Q: The target is the addiction module toxin RelE from an Alphaproteobacteria bacterium: MFTVVENPYFIKKASKILTDEQRIELIDFISVNYNRGDTISGSGGVKKLRFAHQTGKGKSGASRVIYLVLDQKGCVHLIDIFEKNTKENLSDADKNAMKKLTEILKK

The starting binder is a nanobody: QVQLQESGGGLEQAGDSLRLSCAASGLTSDYYAAGWFRQAPGKEREFVAYISESGGITYYTNSVKGRFTISRDNAKNTVYLQMNSLKPEDTAVYYCARRRFFGRYSDAERYDYWGQGTQVTVSS

Where do they meet?

A: The structures and binding outcomes here all come from computation, not measurement. Numbering is sequential along each chain, not by an antibody scheme. The binder's CDR1 meets target V32, N33 and R36, and CDR2 sits on a helix around target D28. CDR3 spans that helix, near target E25, and a strand carrying target F51, A52 and H53.

Q: Is the binder substitution S54R neutral for binding?

A: No, it's predicted to be detrimental. Binder S54 hydrogen-bonds to target D28 through both backbone and side chain. Arginine keeps only the backbone bond to D28 and reaches target M1 and S31. The pose shifts, and binder D30 loses its salt bridge to target R36.

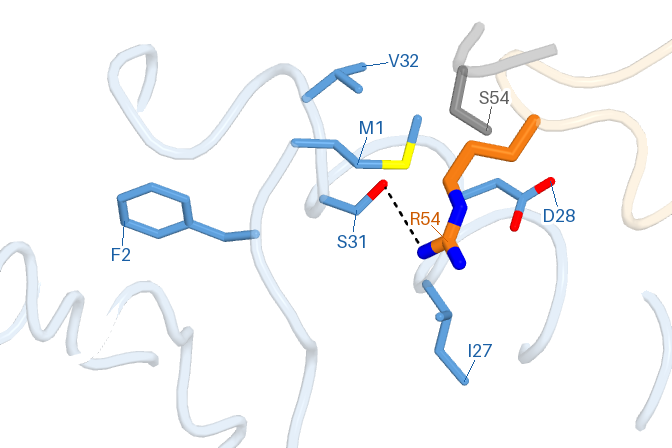
S54R near target M1, D28 and S31, with the old side chain gray, the new one orange and target residues blue. The close-ups each come from a single predicted structure, whose polar contacts are dashed; the text counts only contacts that most of the models share.

Q: Does Y31W represent an improvement?

A: No, a large predicted regression. Binder Y31 rests against target V32 and N33, with a backbone hydrogen bond to N33. With tryptophan, the nanobody has no reliable placement, perhaps because the larger ring doesn't fit.

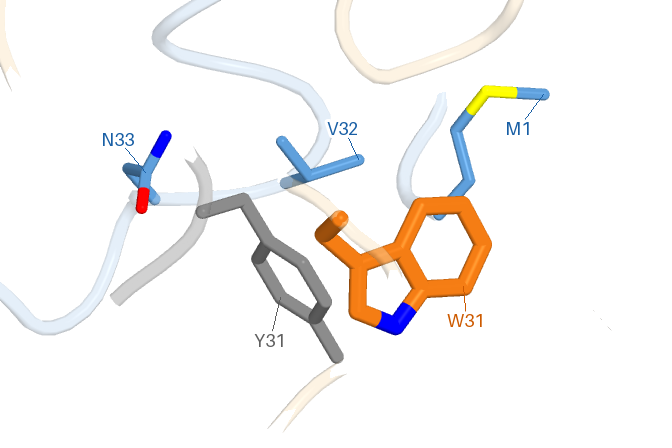
Y31W near target M1, V32 and N33.

Q: I need a binder at least as good as the start. Does E53A clear that bar?

A: Yes, it's predicted to surpass it, and it carries forward. Binder E53 puts a negative charge beside target D28. Alanine probably relieves that repulsion, while keeping the backbone bond to D28 and the contact with target F29. Binder G103 also gains a backbone bond to target E25.

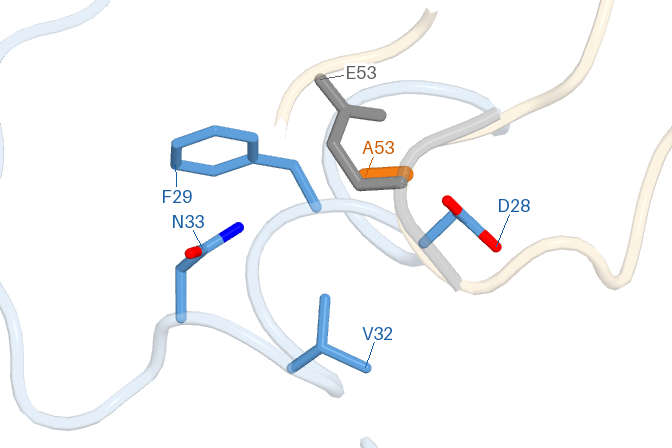
E53A near target D28 and F29.

Q: If R110S were added, would the mutant beat the best design so far?

A: Most likely, yes, by the prediction, so it joins E53A. Binder R110 in CDR3 only grazes target Q54, and serine makes no lasting contact. Binder I57 regains a contact with target I24 that E53A had cost, while binder G103 loses its new bond. These contacts don't explain the gain.

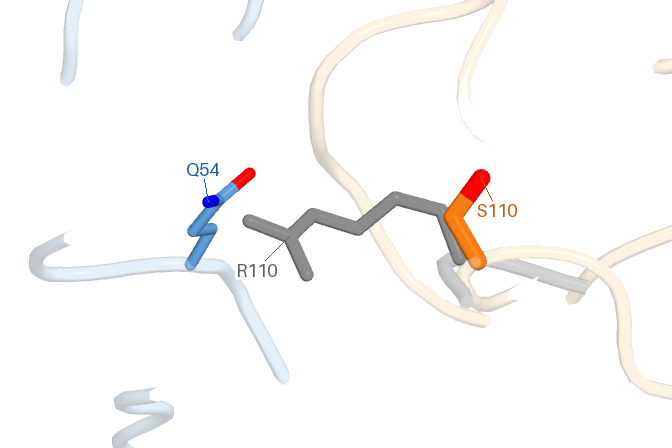
R110S near target Q54.

Q: Do Y32D, A53V, F101I and G103S together improve or worsen binding?

A: They greatly worsen predicted binding. Binder F101 lies across target A52, H53, Q54 and S60, whereas isoleucine reaches only H53. Binder D32 loses tyrosine's light touch on target F29 and R36, though V53 adds target V32 and S103 settles against target Q54. Lost aromatic surface may be the cost, but no substitution is isolated.

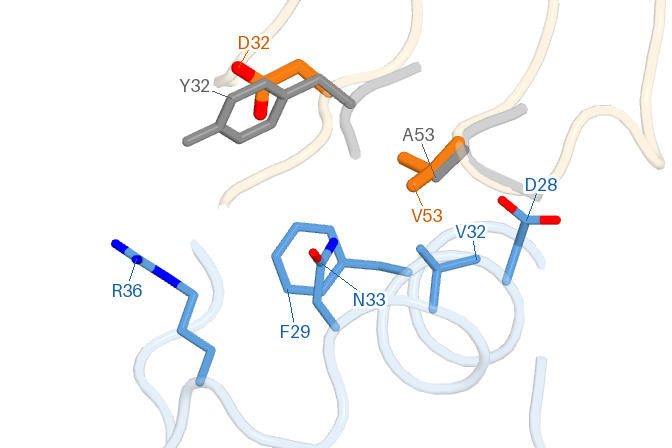
A53V and Y32D near target D28, F29, V32 and R36.

Q: Does F102R compromise recognition of the target?

A: Yes, predicted recognition suffers badly. Binder F102 lies between helix and strand, touching target E25, L26, F29, F51 and H53, while its backbone pairs with target A52 and Q54. Arginine retains only H53, suggesting that a charged chain suits this largely hydrophobic patch poorly.

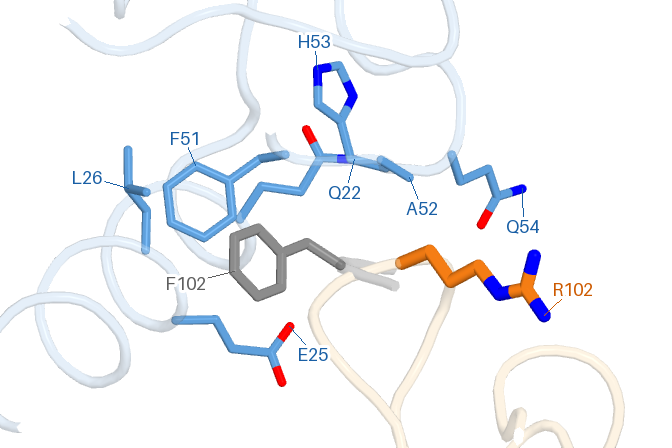
F102R near target E25, F51 and H53.

Q: Is F102P a neutral change?

A: No, it's predicted to be very detrimental. Proline still touches target E25, F51, A52 and H53, but the backbone pairing disappears. Its missing amide hydrogen and constrained backbone are plausible causes.

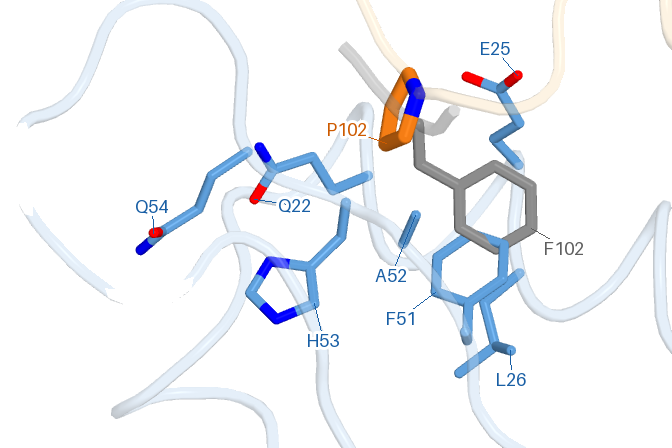
F102P near target F51, A52, H53 and Q54.

Q: Is F101Y an improvement?

A: No; predicted binding is neither better nor worse, so binder F101 stays. The ring leaves target A52, H53, Q54 and S60 for target E25, F29 and F51, apparently trading one useful surface for another.

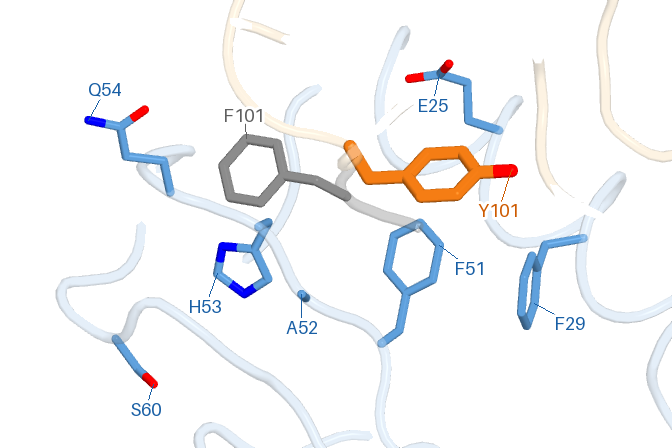
F101Y near target E25, F29, F51 and H53.

Q: Does a mutant with D30Y, Y32F, S54D and Y105L at least match the best design so far?

A: No, it's predicted to fall far short, with no dependable pose. It removes the acid paired with target R36 and puts another beside target D28. Either could hurt, as could altering the binder tyrosines that brush target F29 and E21.

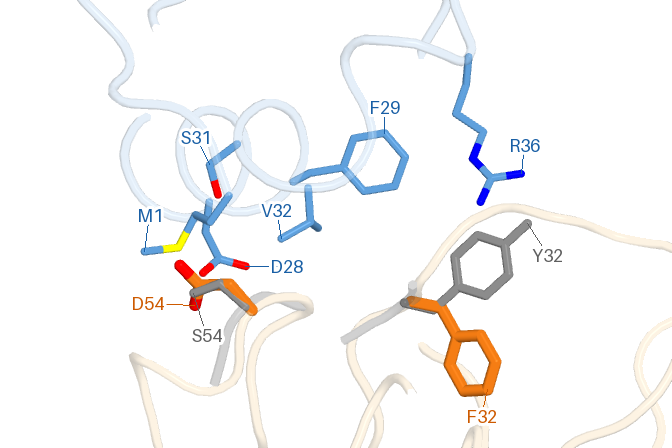
S54D and Y32F near target D28, F29 and R36.

Q: Would F102S beat the best design so far?

A: Probably not; it's expected to fall short. Serine touches target F51 and H53 but loses the helix contacts and backbone pairing, likely being too small to fill the space. The penalty is milder than with arginine or proline.

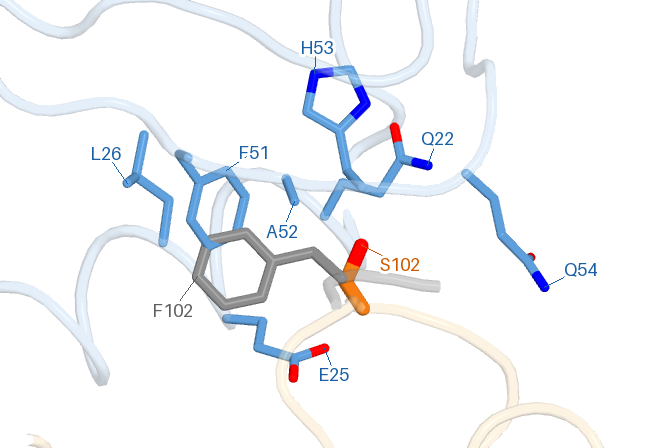
F102S near target E25, L26, F51 and H53.

Q: Do S29Q, I57V, F102Y and G103A improve or worsen binding?

A: They improve predicted binding, and all four carry forward. Binder Y102 keeps the strand pairing and contacts with target E25, F51 and H53, gives up target L26 and F29, and adds a backbone hydrogen bond to target Q22. Binder A103 now rests on target Q54, and binder Y50 on target E25. The shorter V57 only skims the target helix, and binder position 29 still makes no steady contact. This mutant alone can't assign the credit.

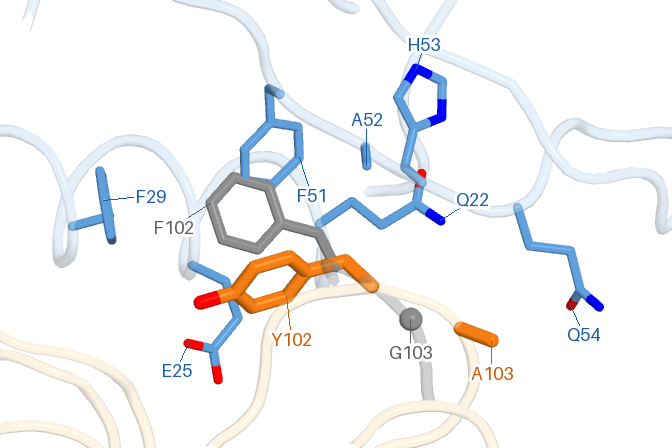
F102Y and G103A near target Q22, E25, H53 and Q54.

Q: Does Y50H compromise recognition?

A: No, predicted recognition is about the same, and binder Y50 stays. Histidine keeps the hydrogen bond to target E25 but loses the packing there. Binder R99 gains a salt bridge to target E21, and binder Y105 leans on that residue too, which may compensate.

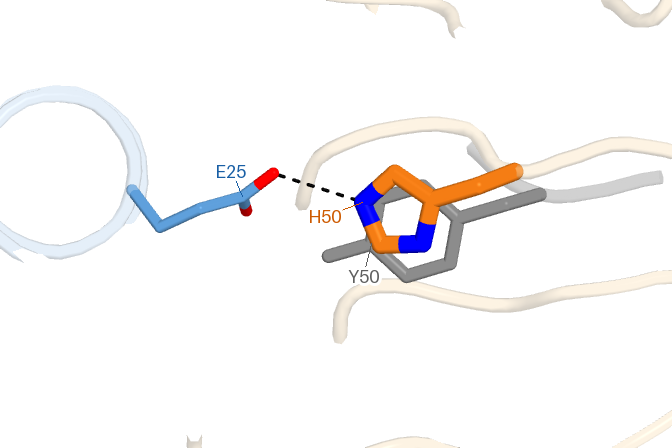
Y50H near target E25.

Q: Is the reversal Y102F neutral?

A: No, it's strongly detrimental to predicted binding. Phenylalanine keeps the backbone bonds but exchanges target H53 for target F29, while binder R104 gains a salt bridge to target E21. Only the hydroxyl is removed, so it appears important in this background, although these modest contact changes don't explain the size of the drop.

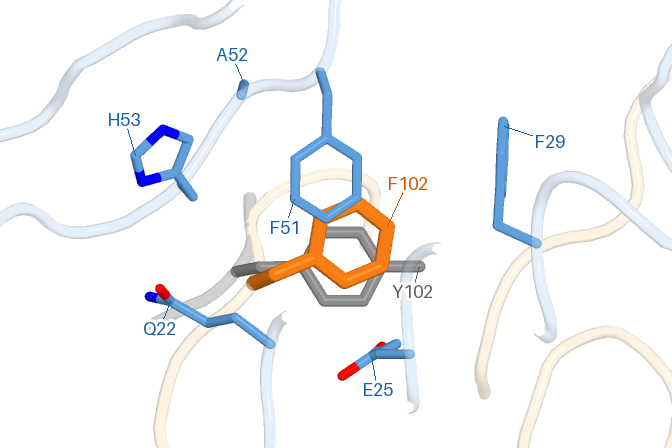
Y102F near target Q22, F29, F51 and H53.

Q: Do Y32F, A53V, R99N and Y102E amount to an improvement?

A: No, a large predicted regression, and the pose becomes uncertain. R99N removes a salt bridge to target E25, while Y102E replaces a ring with an acid near that same glutamate. Repulsion is plausible, but the other two substitutions also alter residues touching target F29.

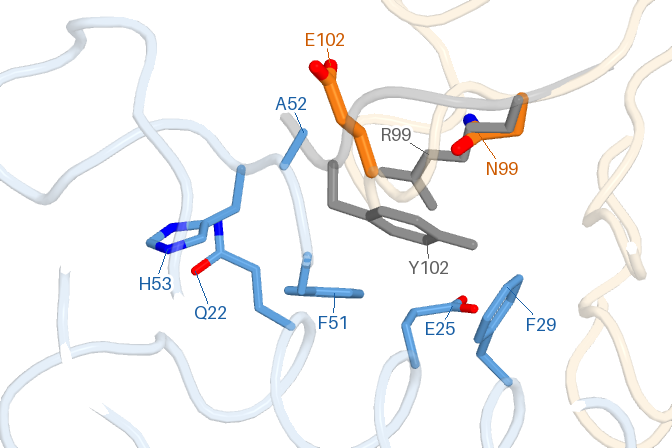
Y102E and R99N laid onto the earlier design's pose, near target E25, F51 and H53.

Q: Does a mutant with S54R, G56H, V57M and Y102W clear the bar of the best design so far?

A: No, predicted binding falls far short, and no trustworthy placement emerges. All four side chains grow, three along the target helix and one between helix and strand. Crowding could contribute, as could losing the serine's bond to target D28.

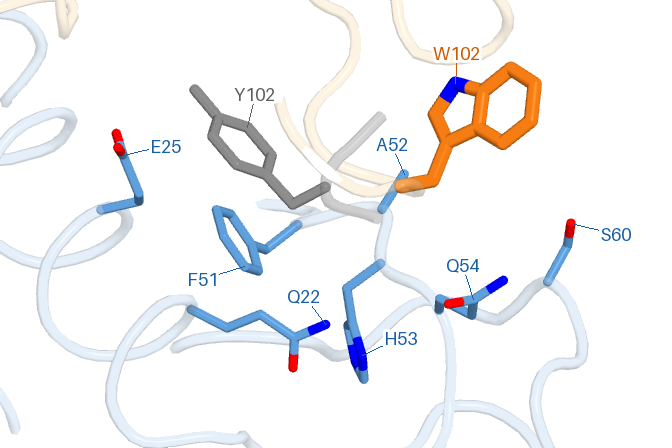
Y102W laid onto the earlier design's pose, near target Q22, E25, F51 and H53.

Q: Would Y31F, F101S, Y102L and Y105L together beat the best design so far?

A: Probably not; they're expected to fall far short. Binder F31 keeps its contacts, as does L102, which adds packing against target Q22 and L26. But binder S101 retains only target A52, and L105 loses a faint contact with target E21. The missing CDR3 rings are plausible causes, though their effects can't be separated.

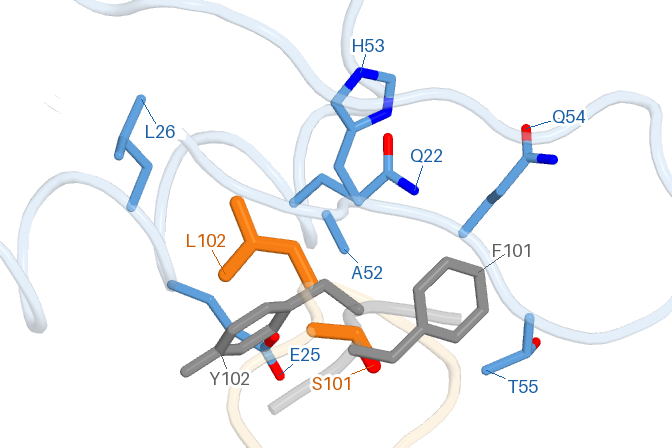
Y102L and F101S near target E25, L26, A52 and H53.

Q: Do Y31F, A53L, Y59D and Y102L improve or worsen binding?

A: They sharply worsen predicted binding, leaving no credible pose. Binder L53 may crowd target F29, D59 brings negative charge near target E21 and E25, and binder positions 31 and 102 lose their tyrosines. The cause remains unresolved.

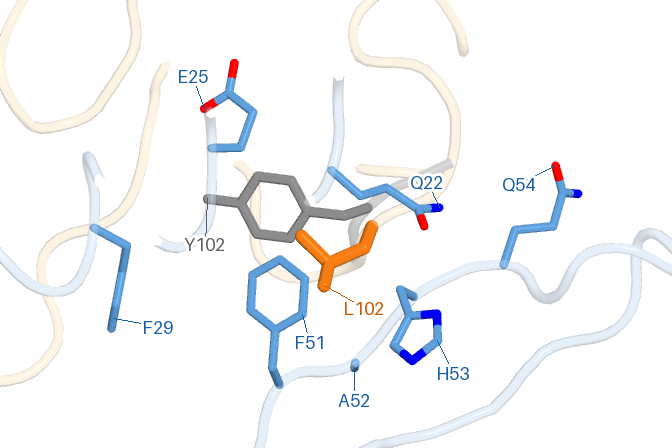
Y102L laid onto the earlier design's pose, near target Q22, E25, F51 and H53.

Q: Which design is best overall?

A: The one carrying S29Q, E53A, I57V, F102Y, G103A and R110S. It has a confidently modelled interface and is predicted to bind far better than the start: QVQLQESGGGLEQAGDSLRLSCAASGLTQDYYAAGWFRQAPGKEREFVAYISASGGVTYYTNSVKGRFTISRDNAKNTVYLQMNSLKPEDTAVYYCARRRFYARYSDAESYDYWGQGTQVTVSS

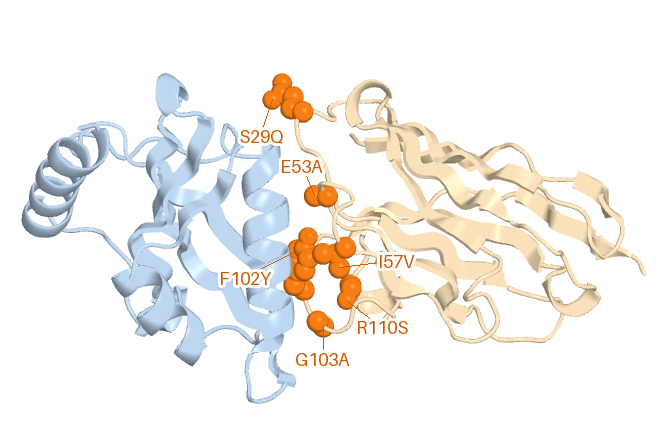
The final complex, with the target pale blue, the binder pale orange and side chains that differ from the start as orange spheres.

Q: What does this target want from a binder?

A: The predictions favor tyrosine at binder position 102, lying against target E25, F51 and H53 with its backbone paired to the strand, and phenylalanine or tyrosine beside it at 101. Around target D28, they favor small, uncharged binder residues: alanine at 53 and hydrogen-bonding serines at 52 and 54. Target E25 takes a hydrogen bond from tyrosine or histidine at binder 50. The favored design also keeps binder Y31 against target V32, and salt bridges from binder D30 and R99 to target R36 and E25 respectively, though neither of those two binder residues is changed alone.

The predictions disfavor acidic side chains facing the acidic helix, tryptophan at binder 31, arginine at 54, and giving up the ring at 102.